Mutating an antibody Fv against glutathione transferase

The target is a metazoan glutathione transferase: MAAEKELIKLGYWMTRGLAQSIRLLLKYTGTEFENITYTRAEAPSFSTEEWTSVKHTLGLPFPNIPYLIDRDIKITQSNAILAYLGCKYNLCYGLQK

The starting Fv, with each chain numbered sequentially: VH: QVQLQQSGAELVRPGTSVKISCKASGYTYPDYDIGWVKQRPGHGLEWIGDIDIESGDANYNEKFKGKATLTADTSSSTAYMQLSSLTSEDSAVYFCATPKDDHLYWGQGTTLTVSS VL: DIQMTQSSSSFSVSLGDRTTITCKASEDIHYLLAWFQQKPGNAPRLLISGFRILNTGVPSRFSGSGSGKDYTLSITSLQTEDVATYYCQQQRNFPMTFGGGTKLEIK

Co-folded model of the target and the binder:
């Protein structure tokens, strides 16, 4: 088997929300990524158990969504994710590859 | 709008314990974490740890293990931090904080004075 | 733990001036840096996340730059309401550590 490329993982609700700009940036750059989505239970509970059951297993420093995992780089907050990806697109690919 | 309301100032003796509360409002779901920060007068900020309000799972800065104990009451949306074996080094303002969207919301701070 | 160093503990500045505050990490933090503003008697306020992204409601006279271990916060055209202490915080690894703070004072 060929060595598998480690895909960037992006986690968020199955909605546009705060992750939409991140999804669009990844698509625009042609970056393959794993789009991990979570759904909220219907009324009346509106349970977030699908997210909360895995929340603390991901190694995030202060767990929240959206999150991004790029190998050992683990980020929450959409602004931080966008800044990281923007710099990776312009600065990091040449140096690391 | 998320709001965090902390319990009032405490004046306590060395060797005792104190419990500081942080009540959250404005969340629809009990799936948030509360972080705790120590600020000594004239010093910087130190992250103590955080707790998941729903599950009670806590992470501690190694520096504060044995000093701080984080608990939560999901039904009242309240996080608690107990500080044990108090010394003058524990005199500080303590803040709780929680993220929502791309904002970080803070409690008003609780001043702890440990005086002999 | 990742150590964060703000080399200047205070600056005396004039209204309208440009001010730069620096922050150095003990290891590469991959742009995962935040800037906070704190005025006396108040909780900290998030100004910048992702080293350069202004938080909602933060005036455009604030900007962030940097890479690797070295980051800066710039304030152009300093206003009276900008007098405060500024902290950087790395968000790369738990525990999320802070710099020692840089206090801005009016000359």
């Amino acid at each position: 088997m060929a060595a598998e490329k480690e895909l960037i993982k992006l986690g968020y609700w199955m909605t546009r929300g705060l992750a939409q700009s991140i999804r669009l940036l990844l698509k625009y750059t042609g970056t393959e990524f794993e789009n991990i989505t979570y759904t909220r239970a219907e009324a009346p509970s509106f349970s977030t158990e699908e997210w909360t059951s895995v929340k603390h297993t991901l190694g995030l420093p202060f767990p929240n969504i959206p999150y991004l995992i790029d190998r050992d780089i683990k980020i929450t907050q959409s602004n931080a994710i966008l800044a990281y990806l923007g710099c990776k697109y312009n600065l990091c690919y040449g140096l690391q590859k | 709008q998320v709001q965090l309301q902390q319990s009032g100032a405490e004046l306590v003796r060395p060797g005792t314990s104190v419990k500081i509360s942080c009540k959250a409002s404005g969340y629809t779901y009990p799936d948030y974490d509360i972080g705790w920060v120590k600020q000594r007068p004239g010093h910087g900020l130190e992250w103590i740890g955080d707790i998941d309000i729903e599950s009670g799972d806590a992470n501690y800065n190694e520096k504060f293990k044995g000093k701080a104990t984080l608990t939560a009451d999901t039904s009242s949306s309240t996080a608690y931090m107990q500080l044990s074996s108090l010394t003058s080094e524990d005199s500080a303002v303590y803040f709780c904080a929680t993220p929502k969207d791309d904002h970080l919301y803070w409690g008003q701070g609780t001043t702890l004075t440990v005086s002999s | 733990d990742i150590q964060m160093t703000q080399s200047s503990s205070s600056f005396s500045v004039s209204l309208g001036d440009r001010t730069t505050i620096t922050c150095k990490a003990s290891e590469d933090i991959h742009y995962l840096l935040a800037w906070f503003q704190q005025k006396p008697g108040n909780a900290p306020r998030l100004l910048i996340s992702g080293f350069r992204i202004l938080n909602t409601g933060v005036p455009s006279r604030f900007s962030g730059s940097g890479s690797g271990k070295d980051y800066t916060l710039s304030i152009t055209s300093l206003q009276t309401e900008d007098v405060a202490t500024y902290y950087c915080q790395q968000q790369r690894n738990f525990p999320m550590t802070f710099g020692g703070g840089t206090k801005l004072e009016i000359k």

All structures and binding outcomes here come from computational prediction, and none has been measured in the lab.

The first design, light F51Y, is expected to hurt binding. In the starting Fv, our incumbent, this CDR-L2 phenylalanine lies against target A83 and C87, and with tyrosine the complex can't be placed reliably. An added hydroxyl may be awkward on that largely nonpolar stretch of helix.

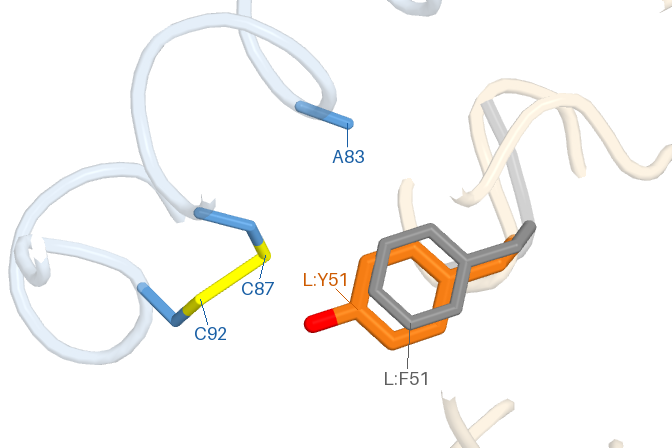
Light F51Y near target A83, C87 and C92, with the old side chain gray, the new one orange and target residues blue. The close-ups each come from a single predicted structure, whose polar contacts are dashed; the discussion ignores those that don't recur across predictions.

Heavy Y29G, in CDR-H1, should make little difference, so the incumbent stays. The tyrosine hydrogen-bonds to target R40 and rests against R40 and T48, while glycine keeps no lasting contact. Nearby, heavy D31 trades a backbone hydrogen bond to target K55 for a salt bridge and picks up T52, which may offset the loss.

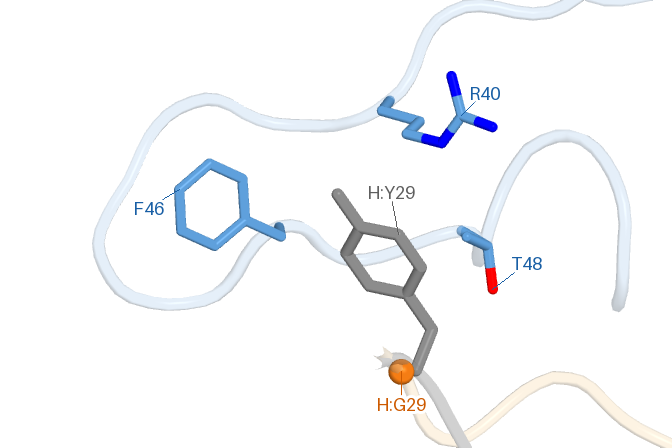
Heavy Y29G with target R40, F46 and T48.

Light F94Y is expected to hurt. This CDR-L3 ring sits against target P61, and the tyrosine version has no dependable docking. Proline offers a hydrocarbon surface, so the extra hydroxyl may have neither room nor a partner.

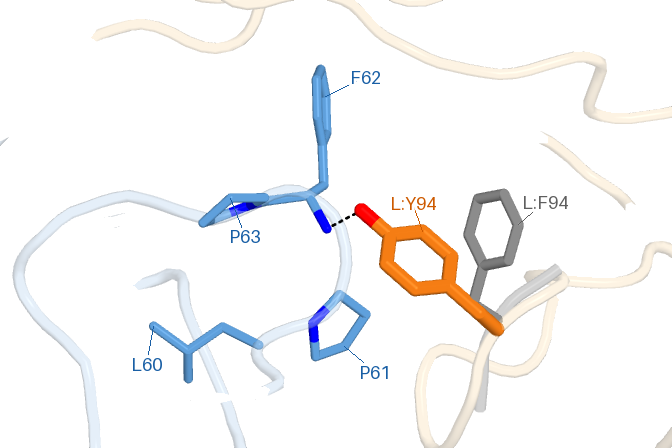
Light F94Y beside target L60, P61, F62 and P63.

With light R92W, binding is expected to suffer badly. The CDR-L3 arginine forms a salt bridge with target D72 and a hydrogen bond to its backbone. Tryptophan brings bulk without the positive charge, and the binding mode becomes uncertain.

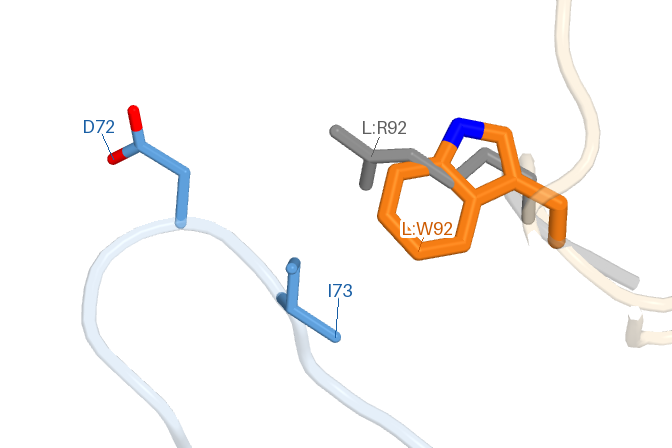
Light R92W with target D72 and I73.

Light R92N is also expected to hurt a lot. Asparagine can donate hydrogen bonds, but it is neutral and much shorter than the arginine that reaches target D72. No trustworthy complex emerges, which suggests polarity alone isn't enough.

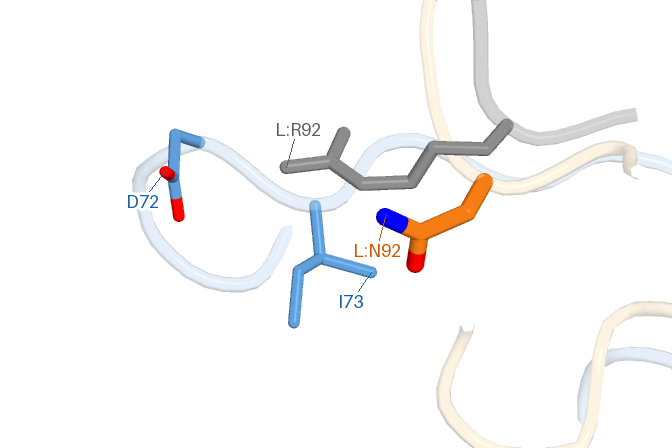
Light R92N with target D72 and I73.

The next design pairs heavy Y29F with heavy S55F, and it is expected to hurt severely. The first removes the hydroxyl from the ring that bonds to target R40. The second puts a large ring where a CDR-H2 serine just grazes target H56. The docking is unresolved and blame can't be divided, though the tolerated Y29G argues against the lost hydrogen bond as the whole cause.

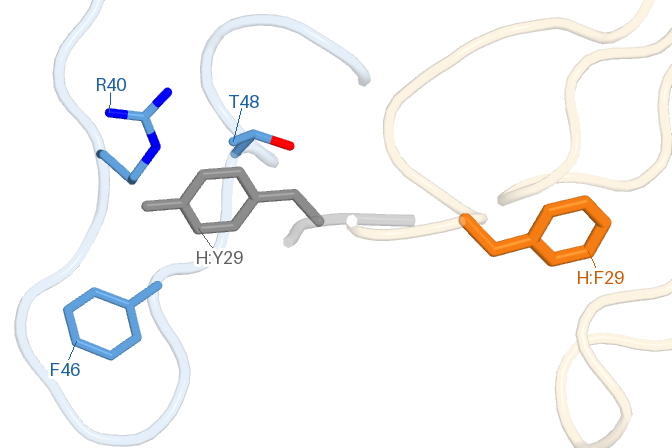
Heavy Y29F overlaid on the incumbent's pose, near target R40, F46 and T48.

Heavy D33K plus heavy I34T is expected to do major harm. In CDR-H1, D33 makes a salt bridge with target K55 and touches F62, which I34 only brushes. Lysine facing lysine could well repel, but the complex is poorly defined and neither mutation is tested alone.

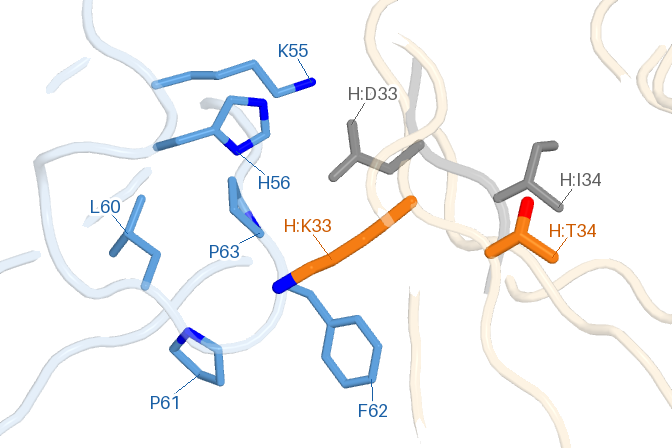
Heavy D33K and I34T with target K55, H56 and L60 through P63.

Light G50F, in CDR-L2, is expected to hurt. The glycine skims target N79, A80 and A83, and the variant finds no convincing fit. Probably the loop runs too close to that helix to admit a ring.

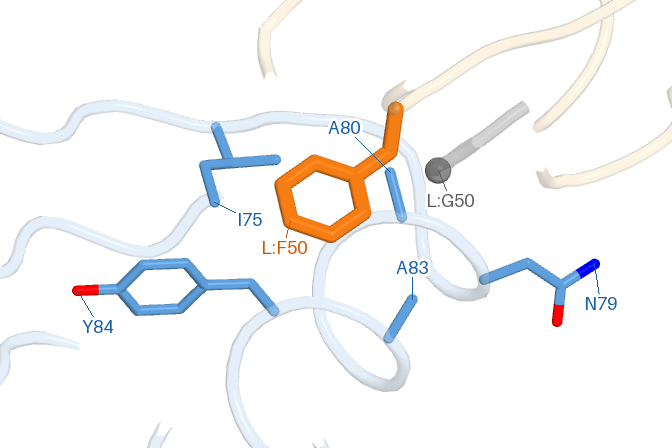
Light G50F with target I75, N79, A80, A83 and Y84.

A large loss is expected from light R92G. Glycine has no side chain to offer target D72, and the placement is again unreliable. Since bulky, polar and minimal replacements all fare poorly, arginine's charge and reach look like what matters.

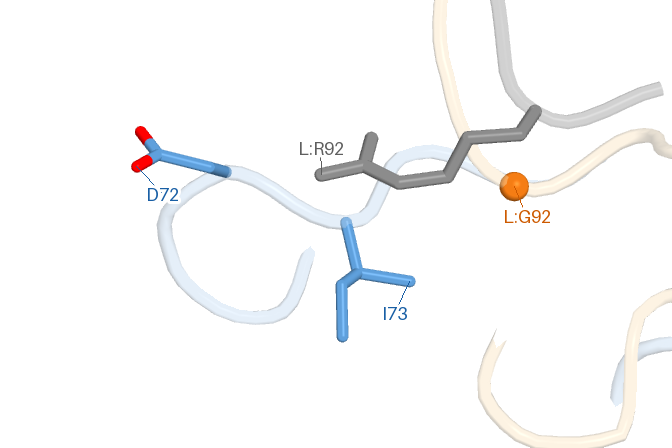
Light R92G with target D72 and I73.

Light H30I is expected to hurt as well. The CDR-L1 histidine leans on target I73, so isoleucine might seem a natural partner, yet the variant doesn't dock with any certainty. The contacts don't explain why.

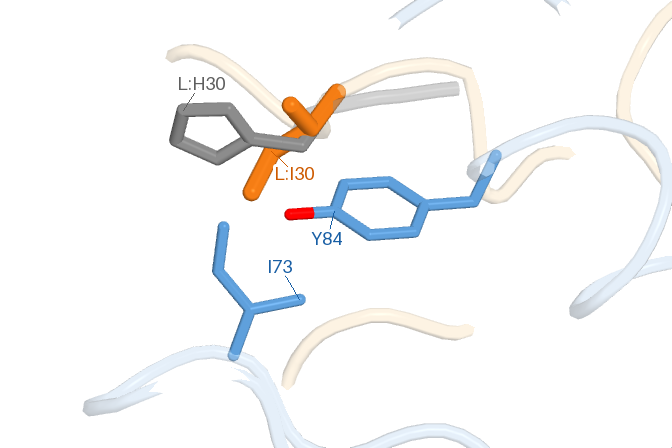
Light H30I near target I73 and Y84.

Heavy D57S is expected to be about neutral, leaving the starting Fv as incumbent. Aspartate and serine both make only glancing contact with target H56, so the charge at this CDR-H2 position seems to matter little.

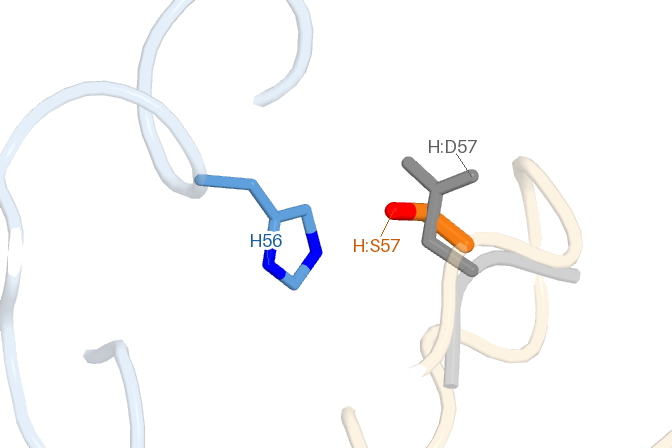
Heavy D57S beside target H56.

Combining heavy Y29F and heavy D101N is expected to hurt greatly. Y29 again loses its hydroxyl near target R40, and a CDR-H3 residue that brushes target L18 loses its charge. The resulting arrangement is too uncertain to read. Both Y29F designs do badly, but each carries a second mutation, so the cause stays open.

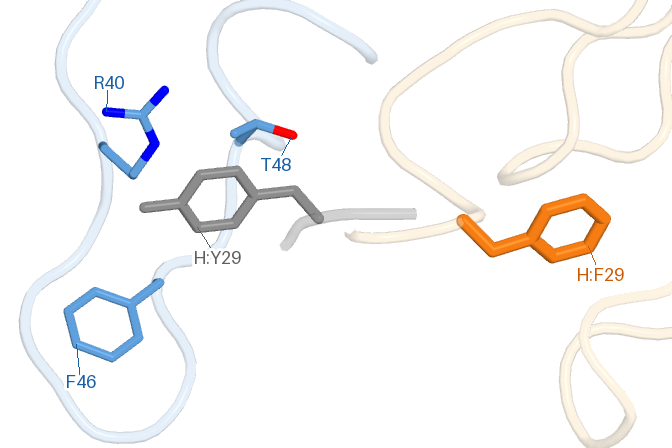
Heavy Y29F superimposed on the incumbent's pose, with target R40, F46 and T48.

Heavy D52S is expected to help, and this design becomes the incumbent. The CDR-H2 aspartate has a salt bridge to target K55 and a hydrogen bond to H56, whereas serine simply hydrogen-bonds to K55. CDR-H1 adjusts too: heavy T28 and P30 meet target F46, and heavy D31 bonds to T52 while giving up T48 and its backbone bond to K55. Heavy D31, D33, D50 and E54 are all nearby acids, so removing one charge may relieve repulsion and let the loops settle.

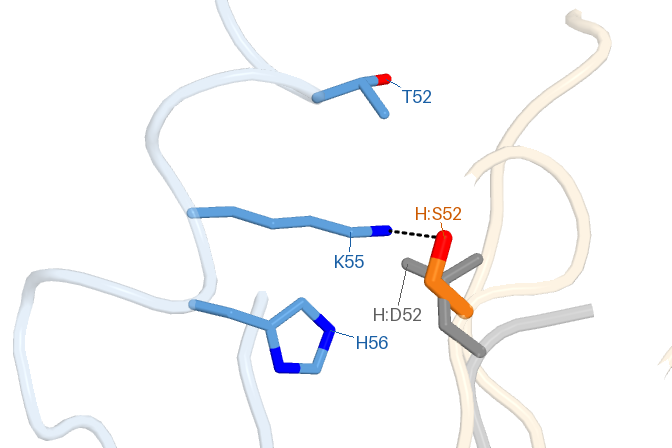
Heavy D52S with target T52, K55 and H56.

On that background, light R52F is expected to hurt. The CDR-L2 arginine hydrogen-bonds to the backbone of target C92, while phenylalanine lies against A83 and Q96 instead. Across the interface, heavy P30 loses target F46, and heavy D31 moves from T52 to W13, T48 and W51. The new contacts apparently don't repay the lost ones.

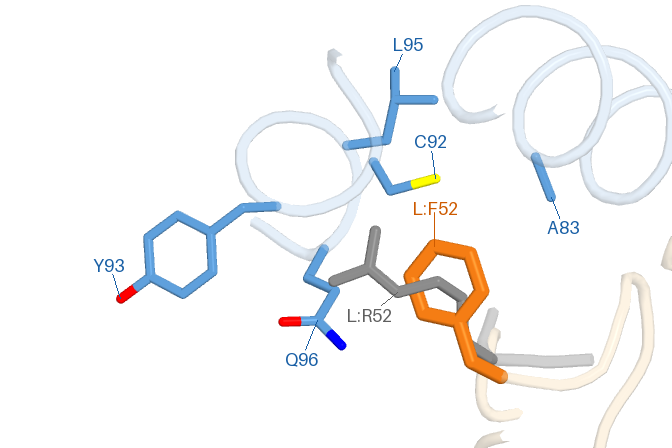
Light R52F with target A83, C92, Y93, L95 and Q96.

No real change is expected from heavy P30L, and it isn't kept. Proline sits against target F46, but leucine only grazes F46 and T48. Heavy E54 and D102 gain hydrogen bonds to target T48 and the N79 backbone, while heavy D31 and S52 lose theirs to T52 and K55. It looks like an even trade.

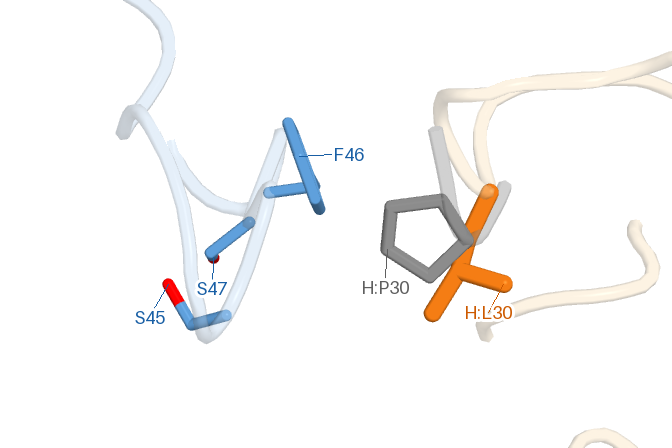
Heavy P30L near target S45, F46 and S47.

Heavy T28I together with heavy P30L is expected to help, and both join D52S in the incumbent. Isoleucine keeps threonine's contact with target F46, while L30 leaves that ring and just brushes T48. Heavy D31 swaps T52 and its K55 salt bridge for W13, T48 and a backbone hydrogen bond to K55. As P30L alone is neutral, T28I appears to make the difference, at least alongside leucine, plausibly because a greasier side chain suits an aromatic ring.

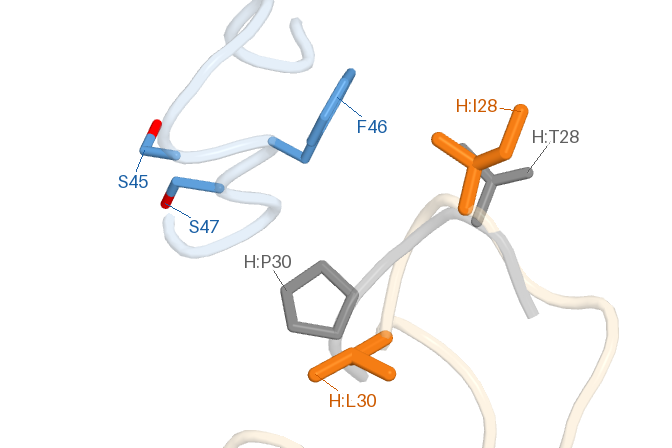
Heavy T28I and P30L near target S45, F46 and S47.

Heavy D33S is expected to help and is carried forward. In the design it replaces, the aspartate has a salt bridge to target K55, a hydrogen bond to H56 and contact with F62. Serine keeps F62 and hydrogen-bonds to both K55 and the P63 backbone. Heavy Y29 gains a hydrogen bond to target E42, and heavy L30 pairs backbone to backbone with F46, although heavy D31 loses W13, T48 and its backbone bond to K55. A small neutral hydroxyl may fit here because it can serve both the lysine and a backbone carbonyl, while further thinning the acid cluster.

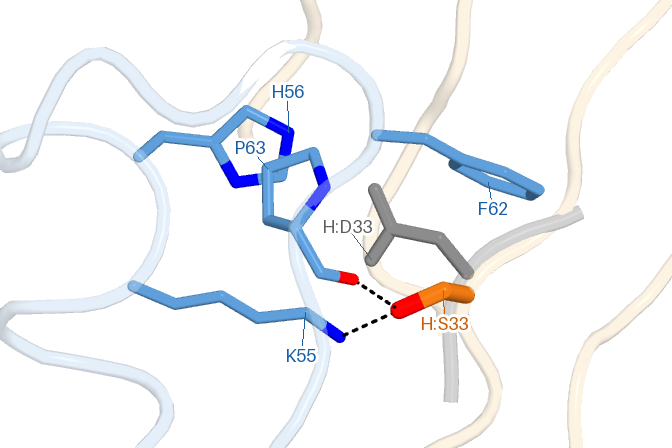
Heavy D33S with target K55, H56, F62 and P63.

Heavy H103N is expected to leave binding about the same, so the incumbent stands. The CDR-H3 histidine has no persistent target contact, and asparagine only just reaches target Q77. Light R52 loses some contact with target C92, with no evident cost.

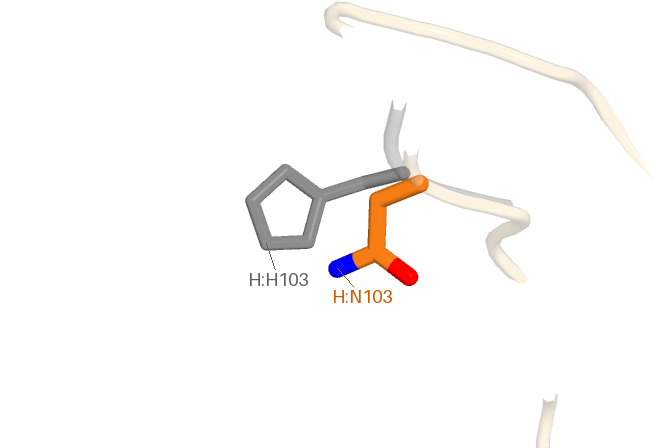
Heavy H103N, with no target residue close enough to draw.

The best design overall carries heavy T28I, P30L, D33S and D52S, with the light chain unchanged. It is predicted to bind far better than the start, with a confidently modelled interface.

Its sequence is: VH: QVQLQQSGAELVRPGTSVKISCKASGYIYLDYSIGWVKQRPGHGLEWIGDISIESGDANYNEKFKGKATLTADTSSSTAYMQLSSLTSEDSAVYFCATPKDDHLYWGQGTTLTVSS VL: DIQMTQSSSSFSVSLGDRTTITCKASEDIHYLLAWFQQKPGNAPRLLISGFRILNTGVPSRFSGSGSGKDYTLSITSLQTEDVATYYCQQQRNFPMTFGGGTKLEIK

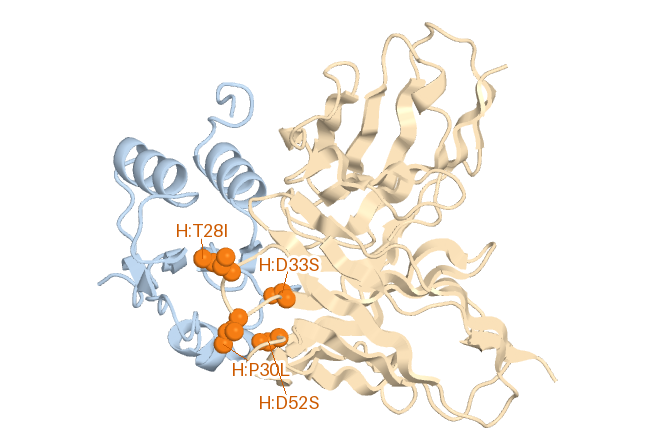
The whole final complex, with the target pale blue, the binder pale orange and the mutated side chains as orange spheres.

On the light chain, the predictions favor arginine at 92 for target D72 above all, along with arginine at 52 for the C92 backbone. They prefer phenylalanine to tyrosine at light 51 and 94, against target C87 and P61, and favor keeping glycine at light 50 and histidine at light 30.

On the heavy chain, they favor isoleucine at 28 with leucine at 30 beside target F46, and serines at 33 and 52 around target K55, where heavy D31 still supplies a salt bridge. Heavy W47, P99 and light M96 surround target F62, and heavy E54 and D102 hydrogen-bond to T48 and S78, though none of these is tested by mutation. Heavy 57 and 103 tolerate the polar swaps tried. What the predictions disfavor is losing the positive charge opposite D72, crowding the helix around A83, and surrounding K55 with too many acids or, more tentatively, facing it with another lysine.